The target is a Barwin domain-containing protein from Xylariales: MFSLTKIVAAVGLVATSAVAFTGDLTHYDAGLGACGWTNTASDMIVALAIAQYGTDANPNNAAVCGKQIAINYNGKTVVAEVVDKCWGCASGDIDVSNAVFSQLTDLGVGRVQVTWDFI

The starting nanobody, numbered sequentially along its chain: QVQLQESGGGLVQAGGSLRLSCAASGRTFSDFAMGWFRQAPGKEREFVTAIDRSGVYKNYADSVKGRFTISRDNAKNTAYLQMNSLKPEDTAVYYCAGEDRGGGSSDNRWNYWGQGTQVTVSS

This is the structural model for those sequences.
């Protein structure tokens, strides 16, 4: 339920607009991902930390494969599709294509803190 | 500038055990995940197991579940692969690998590789 004056996206008092995840945003070179697809730097894609991706024996079977996330940074929101897992990420961190990262900030920054959630 | 060095390979009879070690140098070990891959003659290199930076999350290939255990000791900058109940089909060169994160990573997210250690399981 969208708030009218008190709540949009969820809430009558000020219901907590809980951000599901907070973590670092980085960018990586796309290629063959854990979901079994091959992507390029221009695709709007994300690799999730293992805590969110899961540990299915066949990573192609992860329930998160193909789901979308919304990434928020400095008033900007960008959508990315889950295609990969990131063993080197801490829980809540996300590693995105250059296309996603550059829509939020300059690639040369390298790492910024963001919020994000599944949509 | 990360260097990985495997040790502990060798010849073992089927049903036996080996413990592989992977010593890391050149960067803070707790900043990257560790994994083990293997390559048998005439086959492509295949994933065996991985452990995240914290040591909490682990994954195993189906062929090794219940027999192999990955661990890491961040104080010693070393990852381990305990291999129990070894079978002839486990014969391969075993490689340890490291994955960091951030820009510039190759298509293979595993950025750092050791030279490999031979494991031979005789029947």
């Amino acid at each position: 339920m969208f708030s009218l004056t008190k709540i949009v996206a969820a809430v009558g008092l000020v219901a907590t607009s809980a951000v599901a995840f907070t973590g670092d945003l980085t960018h990586y070179d796309a290629g063959l991902g854990a979901c079994g697809w091959t992507n390029t730097a221009s695709d709007m894609i994300v690799a999730l930390a293992i805590a969110q991706y899961g540990t299915d024996a066949n990573p192609n079977n992860a329930a998160v494969c193909g789901k979308q996330i919304a990434i928020n940074y400095n008033g900007k929101t960008v959508v990315a599709e889950v295609v990969d897992k990131c063993w080197g990420c801490a829980s809540g961190d996300i590693d995105v294509s250059n296309a996603v990262f550059s829509q939020l900030t300059d690639l040369g920054v390298g790492r910024v803190q963001v919020t994000w959630d599944f949509i | 500038q990360v260097q990985l060095q495997e040790s502990g390979g060798g010849l073992v009879q089927a049903g036996g055990s080996l413990r592989l070690s992977c010593a890391a140098s050149g960067r803070t070990f707790s900043d990257f995940a560790m994994g083990w891959f293997r390559q048998a003659p005439g086959k492509e290199r295949e994933f065996v197991t991985a452990i995240d930076r914290s040591g909490v999350y682990k994954n195993y290939a189906d062929s090794v579940k219940g027999r192999f255990t990955i661990s890491r000791d961040n104080a010693k900058n070393t990852a381990y692969l305990q291999m129990n109940s070894l079978k002839p089909e486990d014969t391969a060169v075993y490689y340890c690998a490291g994955e960091d994160r951030g820009g510039g990573s190759s298509d293979n997210r595993w950025n750092y590789w050791g030279q490999g250690t031979q494991v031979t399981v005789s029947s």

All structures and binding effects described here were predicted, not measured.

## Design 1: R101Y, S106T, R109G

The CDR3 changes R101Y, S106T and R109G were predicted to impair binding relative to the starting nanobody. R101 had formed a salt bridge with target D93, and R109 with target D95, while S106 only grazed the surface. The variant could not be placed reliably, but losing positive charge opposite those aspartates was a plausible cause.

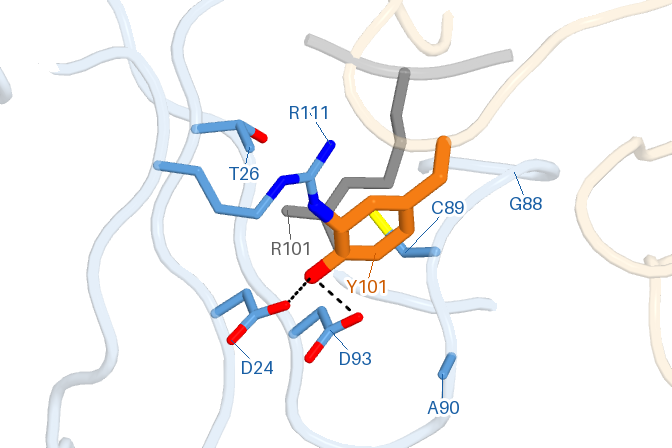
R101Y near target T26, D93 and R111, with the old side chain gray, the new one orange and target residues blue. Each close-up shows one of several predicted models, with close polar atoms joined by dashes; the text goes by what most predictions agree on, which may be fewer bonds.

## Design 2: A33L, R109Y

Pairing A33L in CDR1 with R109Y was expected to reduce affinity sharply. A33 had rested against target W87, and R109 had engaged target Y28, K85, C86 and D95. No dependable pose emerged. Leucine may have crowded the tryptophan, and tyrosine could not replace a salt bridge.

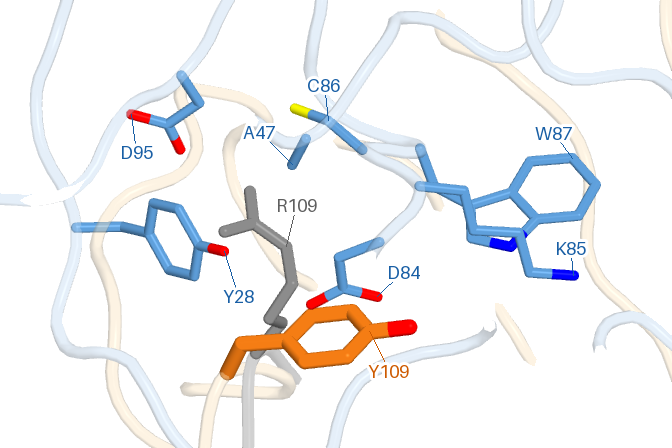
R109Y, laid onto the earlier pose, with target Y28, C86 and D95.

## Design 3: Y57S, G104L, S105D

With Y57S in CDR2 and G104L and S105D in CDR3, the modelled interaction got weaker. Y57 had covered I50 and A51 on a target helix, S105 had made a backbone hydrogen bond with target D29, and G104 had brushed the surface nearby. The new arrangement was uncertain, though serine offers the helix less surface and aspartate might repel D29.

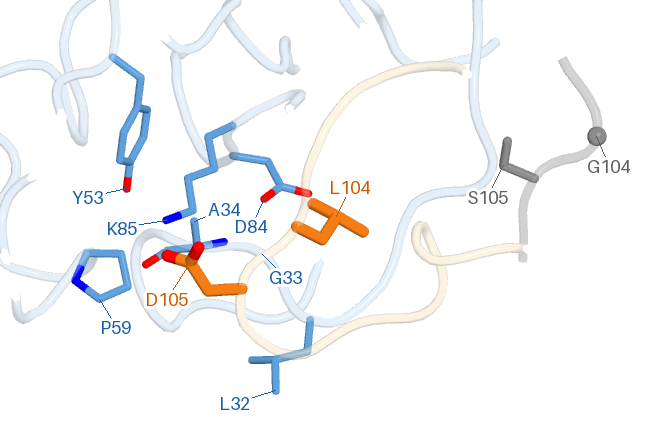
G104L and S105D, laid onto the earlier pose, with target L32, G33, D84 and K85.

## Design 4: N59Q, G104R

N59Q in CDR2 and G104R in CDR3 were predicted to stabilize the complex, making this the best design so far. Glutamine kept asparagine's contacts with target T55, D56 and W87 and added a hydrogen bond to K85, probably through its longer reach. R104 gained a backbone hydrogen bond with target D29. Either change could have outweighed the contacts that binder R101 and R109 lost with target G88 and Y28.

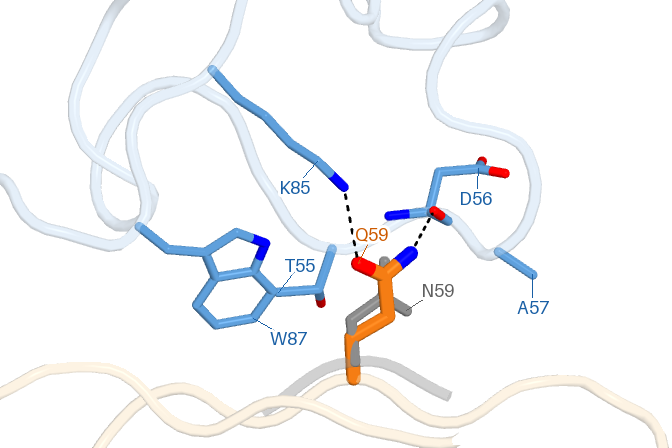
N59Q with target T55, D56, K85 and W87.

## Design 5: R104K, R109L

Adding R104K and R109L to design 4 was expected to hurt badly. Lysine preserved the charge at 104, where the bond to target D29 had used the backbone. Leucine, however, could not reproduce R109's polar links to target K85 and D95. That made R109L the likelier culprit, although there was no trustworthy pose to check.

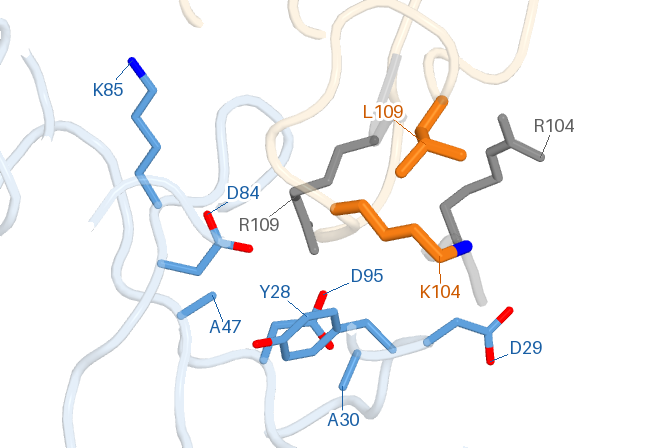
R109L and R104K with target D29, K85 and D95.

## Design 6: A50V, R109G

The modelled interaction became far weaker with A50V in CDR2 and R109G. Valine still touched target W87, as alanine had, but glycine lost R109's hold on target K85, C86 and D95. Binder W110 also came away from W87. Crowding by valine or a looser CDR3 could have been responsible.

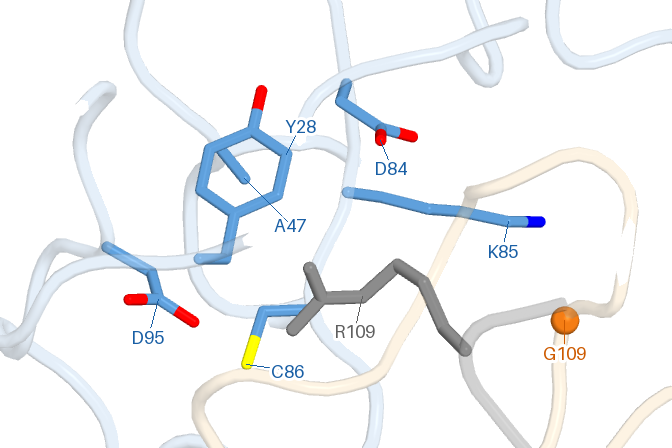
R109G with target K85, C86 and D95.

## Design 7: A33G

A33G alone was predicted to improve binding, and it joined N59Q and G104R in the best design so far. Removing the methyl group left only a faint contact with target W87, but binder R53 gained a backbone hydrogen bond to W87 and contact with C89. Binder R104 settled against target D29, while R101 eased off target D93. Glycine seemingly made room for a closer fit nearby.

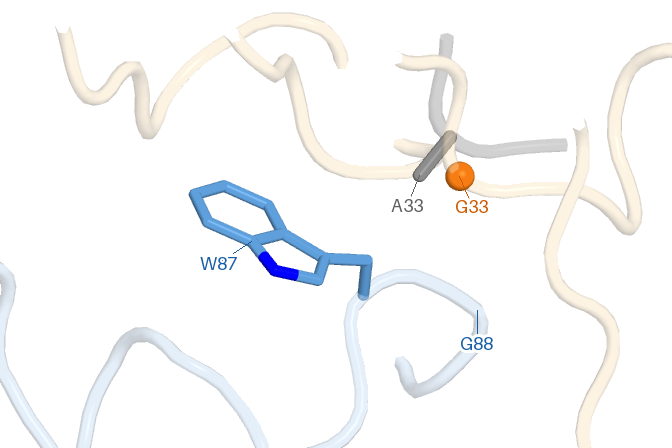
A33G beside target W87 and G88.

## Design 8: D52G, Y57D

In CDR2, D52G and Y57D were predicted to destabilize the complex severely. D52 had leaned on target I50 and W87, whereas glycine merely skimmed W87. Aspartate at 57 kept target I50 but lost A51, and binder R53's new backbone bond disappeared. The smaller side chains probably left this nonpolar patch poorly covered, with a charge where a ring had been.

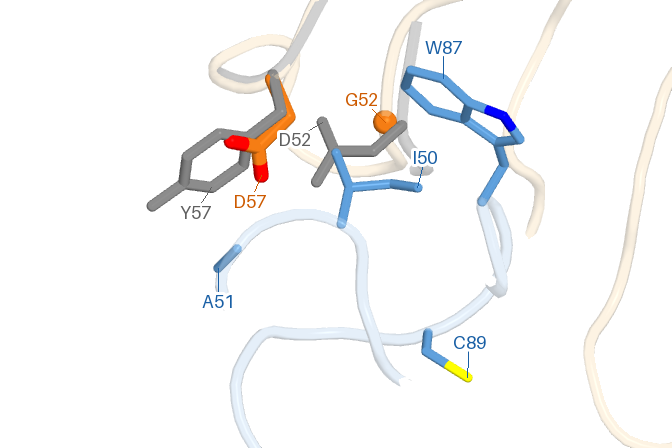
Y57D and D52G with target I50, A51 and W87.

## Design 9: Y57H, E99W, R101P

Together, Y57H in CDR2 and E99W and R101P in CDR3 were expected to enhance affinity over design 7, and all were carried forward. Histidine retained tyrosine's contacts with target I50 and A51. Tryptophan gave up glutamate's hydrogen bond to the target W87 backbone but lay across C86, W87 and G88. Proline fitted against target C86, G88 and C89, shedding arginine's salt bridges to D24 and D93 along with its proximity to the positively charged R111.

The pose shifted too. Binder framework residue F47 reached target W87 as binder D52 left it. Binder R53 gained a salt bridge to target D24 and moved its backbone bond from W87 to G88. Better nonpolar coverage of this loop may explain the gain, though no change was isolated.

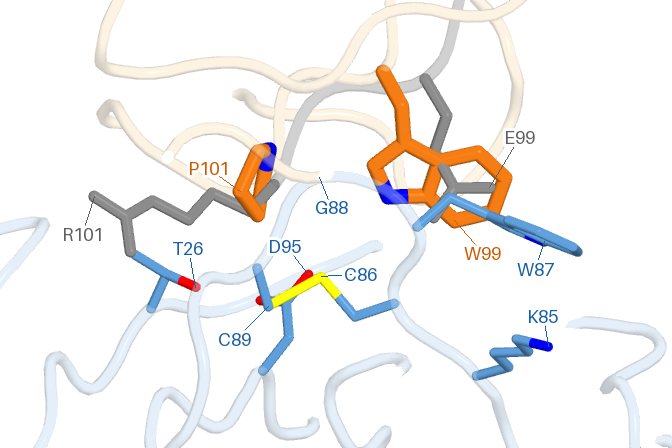
R101P and E99W with target C86, W87, G88 and C89.

## Design 10: R53H, G102T, S106T

Against design 9, R53H, G102T and S106T were predicted to impair binding greatly. In CDR2, R53 had formed salt bridges with target D24 and D93, while the CDR3 positions made only glancing contact. The model found no convincing placement, but a shorter, mostly neutral histidine would be unlikely to preserve those bridges.

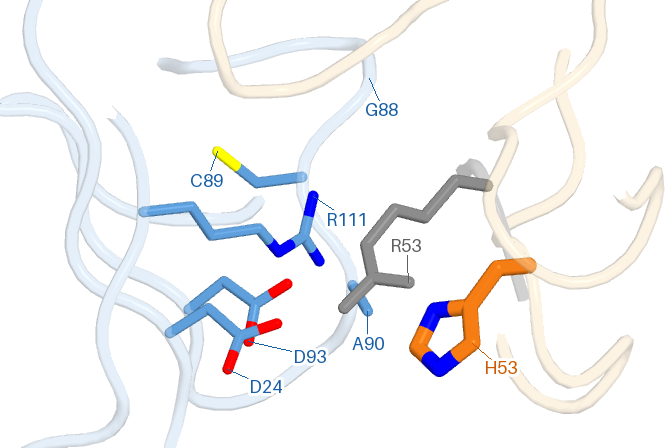
R53H with target D24, G88 and D93.

## Design 11: R53H, Q59I, R109D

Combining R53H with Q59I and R109D was expected to reduce affinity steeply. Besides endangering R53's salt bridges, this removed the amide that bonded to target K85 and reversed the charge of R109, by now paired with target D84. With the pose unresolved, the blame could not be divided.

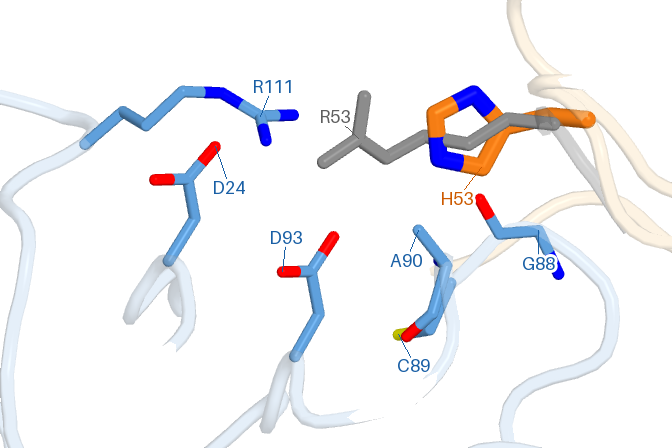
R53H with target D24, A90, D93 and R111.

## Design 12: R109I

R109I by itself left predicted binding about the same, so design 9 remained the best design so far. Isoleucine lost the salt bridge to target D84 and found no lasting partner, while binder D107 gained a hydrogen bond to the target L32 backbone. Arginine thus seemed dispensable here. Its earlier replacements had all come with other changes, and mostly before the pose shifted.

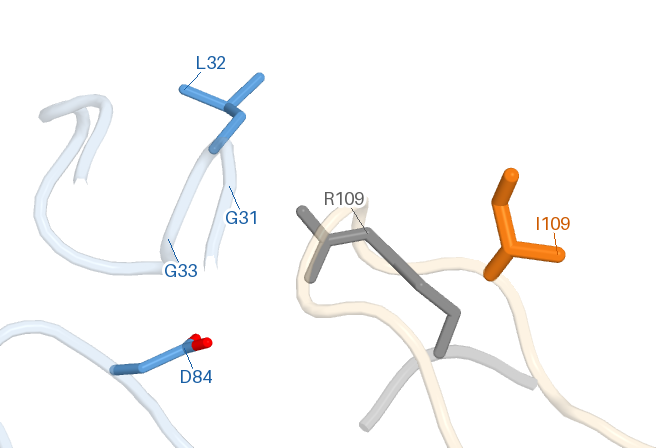
R109I with target L32 and D84.

## Design 13: S106Y

S106Y was expected neither to help nor to hurt, and was not kept. Like serine, tyrosine only brushed target D29, suggesting that this CDR3 position lay at the interface's edge. A new hydrogen bond from the binder G102 backbone to target D95 brought no evident benefit.

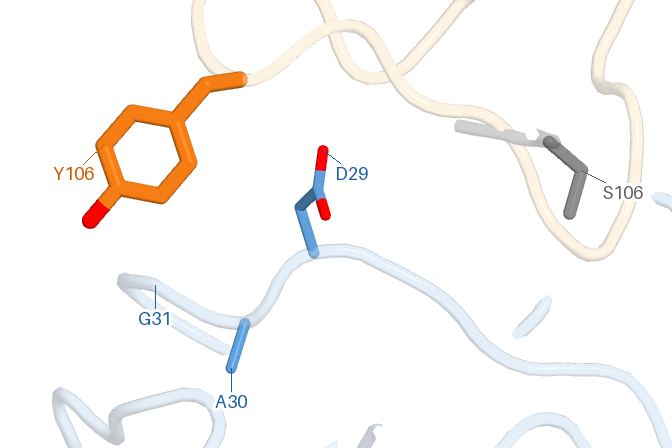
S106Y with target D29, A30 and G31, the old binder laid onto the new pose.

## Design 14: H57K, P101L, S106T

H57K, P101L and S106T made the modelled interaction much weaker. H57 had sat against target I50 and A51, and P101 against target C86, G88 and C89, while S106 was peripheral. The variant's pose was too uncertain to interpret. Lysine may have suited the nonpolar helix surface poorly, and leucine lacks proline's restraint on the backbone.

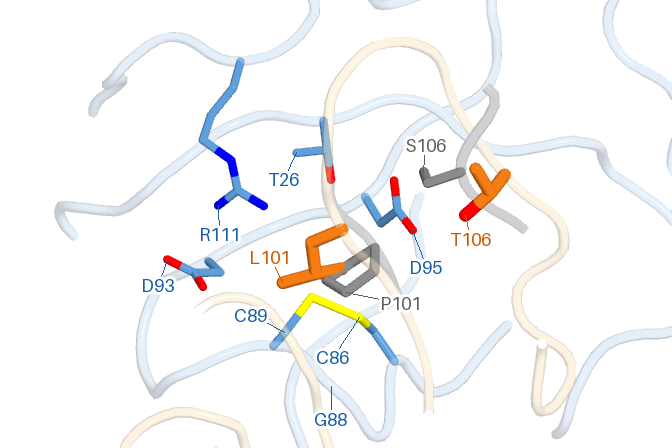
P101L and S106T, laid onto the earlier pose, with target C86, G88 and C89.

## Design 15: Q59N, W99E, N108E

The reversions Q59N and W99E, plus N108E in CDR3, were predicted to destabilize the complex greatly. Asparagine lost target T55 and K85. Glutamate at 99 regained hydrogen bonds to the target backbone but put negative charge near target D95, and position 108 made no consistent contact either way. Binder F47 also left target W87, and R53 lost its bridge to target D24, undoing contacts gained in design 9.

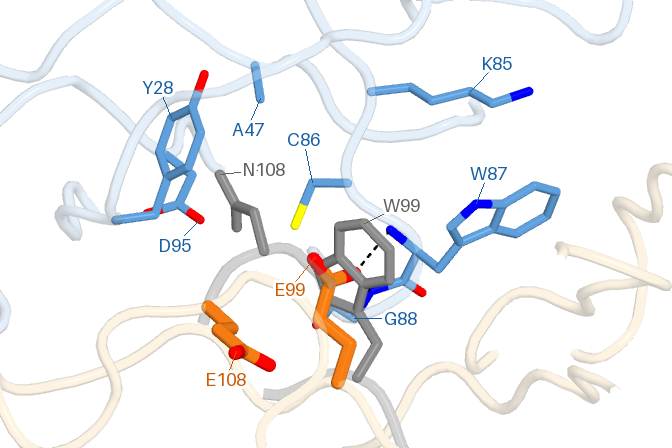
W99E and N108E with target C86, W87, G88 and D95.

## The final design

Design 9 was the best overall, carrying A33G, Y57H, N59Q, E99W, R101P and G104R, and was predicted to bind far better than the starting nanobody.

Its sequence: QVQLQESGGGLVQAGGSLRLSCAASGRTFSDFGMGWFRQAPGKEREFVTAIDRSGVHKQYADSVKGRFTISRDNAKNTAYLQMNSLKPEDTAVYYCAGWDPGGRSSDNRWNYWGQGTQVTVSS

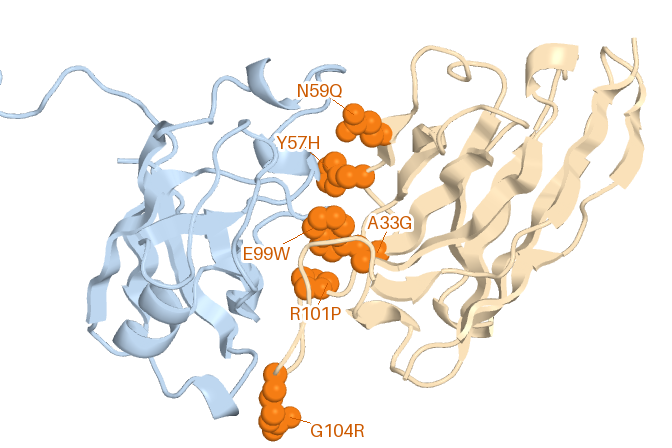
The final complex, with the target pale blue, the binder pale orange and side chains that differ from the start as orange spheres.

## What this target wants

The predictions favored a binder that surrounds target W87 and covers its loop from C86 to C89. Aromatic F47, W99 and W110 did that alongside compact A50 and P101, with glycine at 33 apparently leaving room. Around this core, they favored arginine at 53 for target D24 and D93, glutamine at 59 for target T55 and K85, and a ring, histidine or tyrosine, at 57 for target I50 and A51. In the final design, binder positions 106 and 109 each tolerated a very different side chain.

The predictions argued against extra bulk at binder positions 33 and 50, glycine at 52, histidine at 53, small or charged residues at 57, an acid at 99 near target D95, and leucine at 101. Each of those warnings came from combined changes, so they are less certain than the case for A33G, which was tested alone.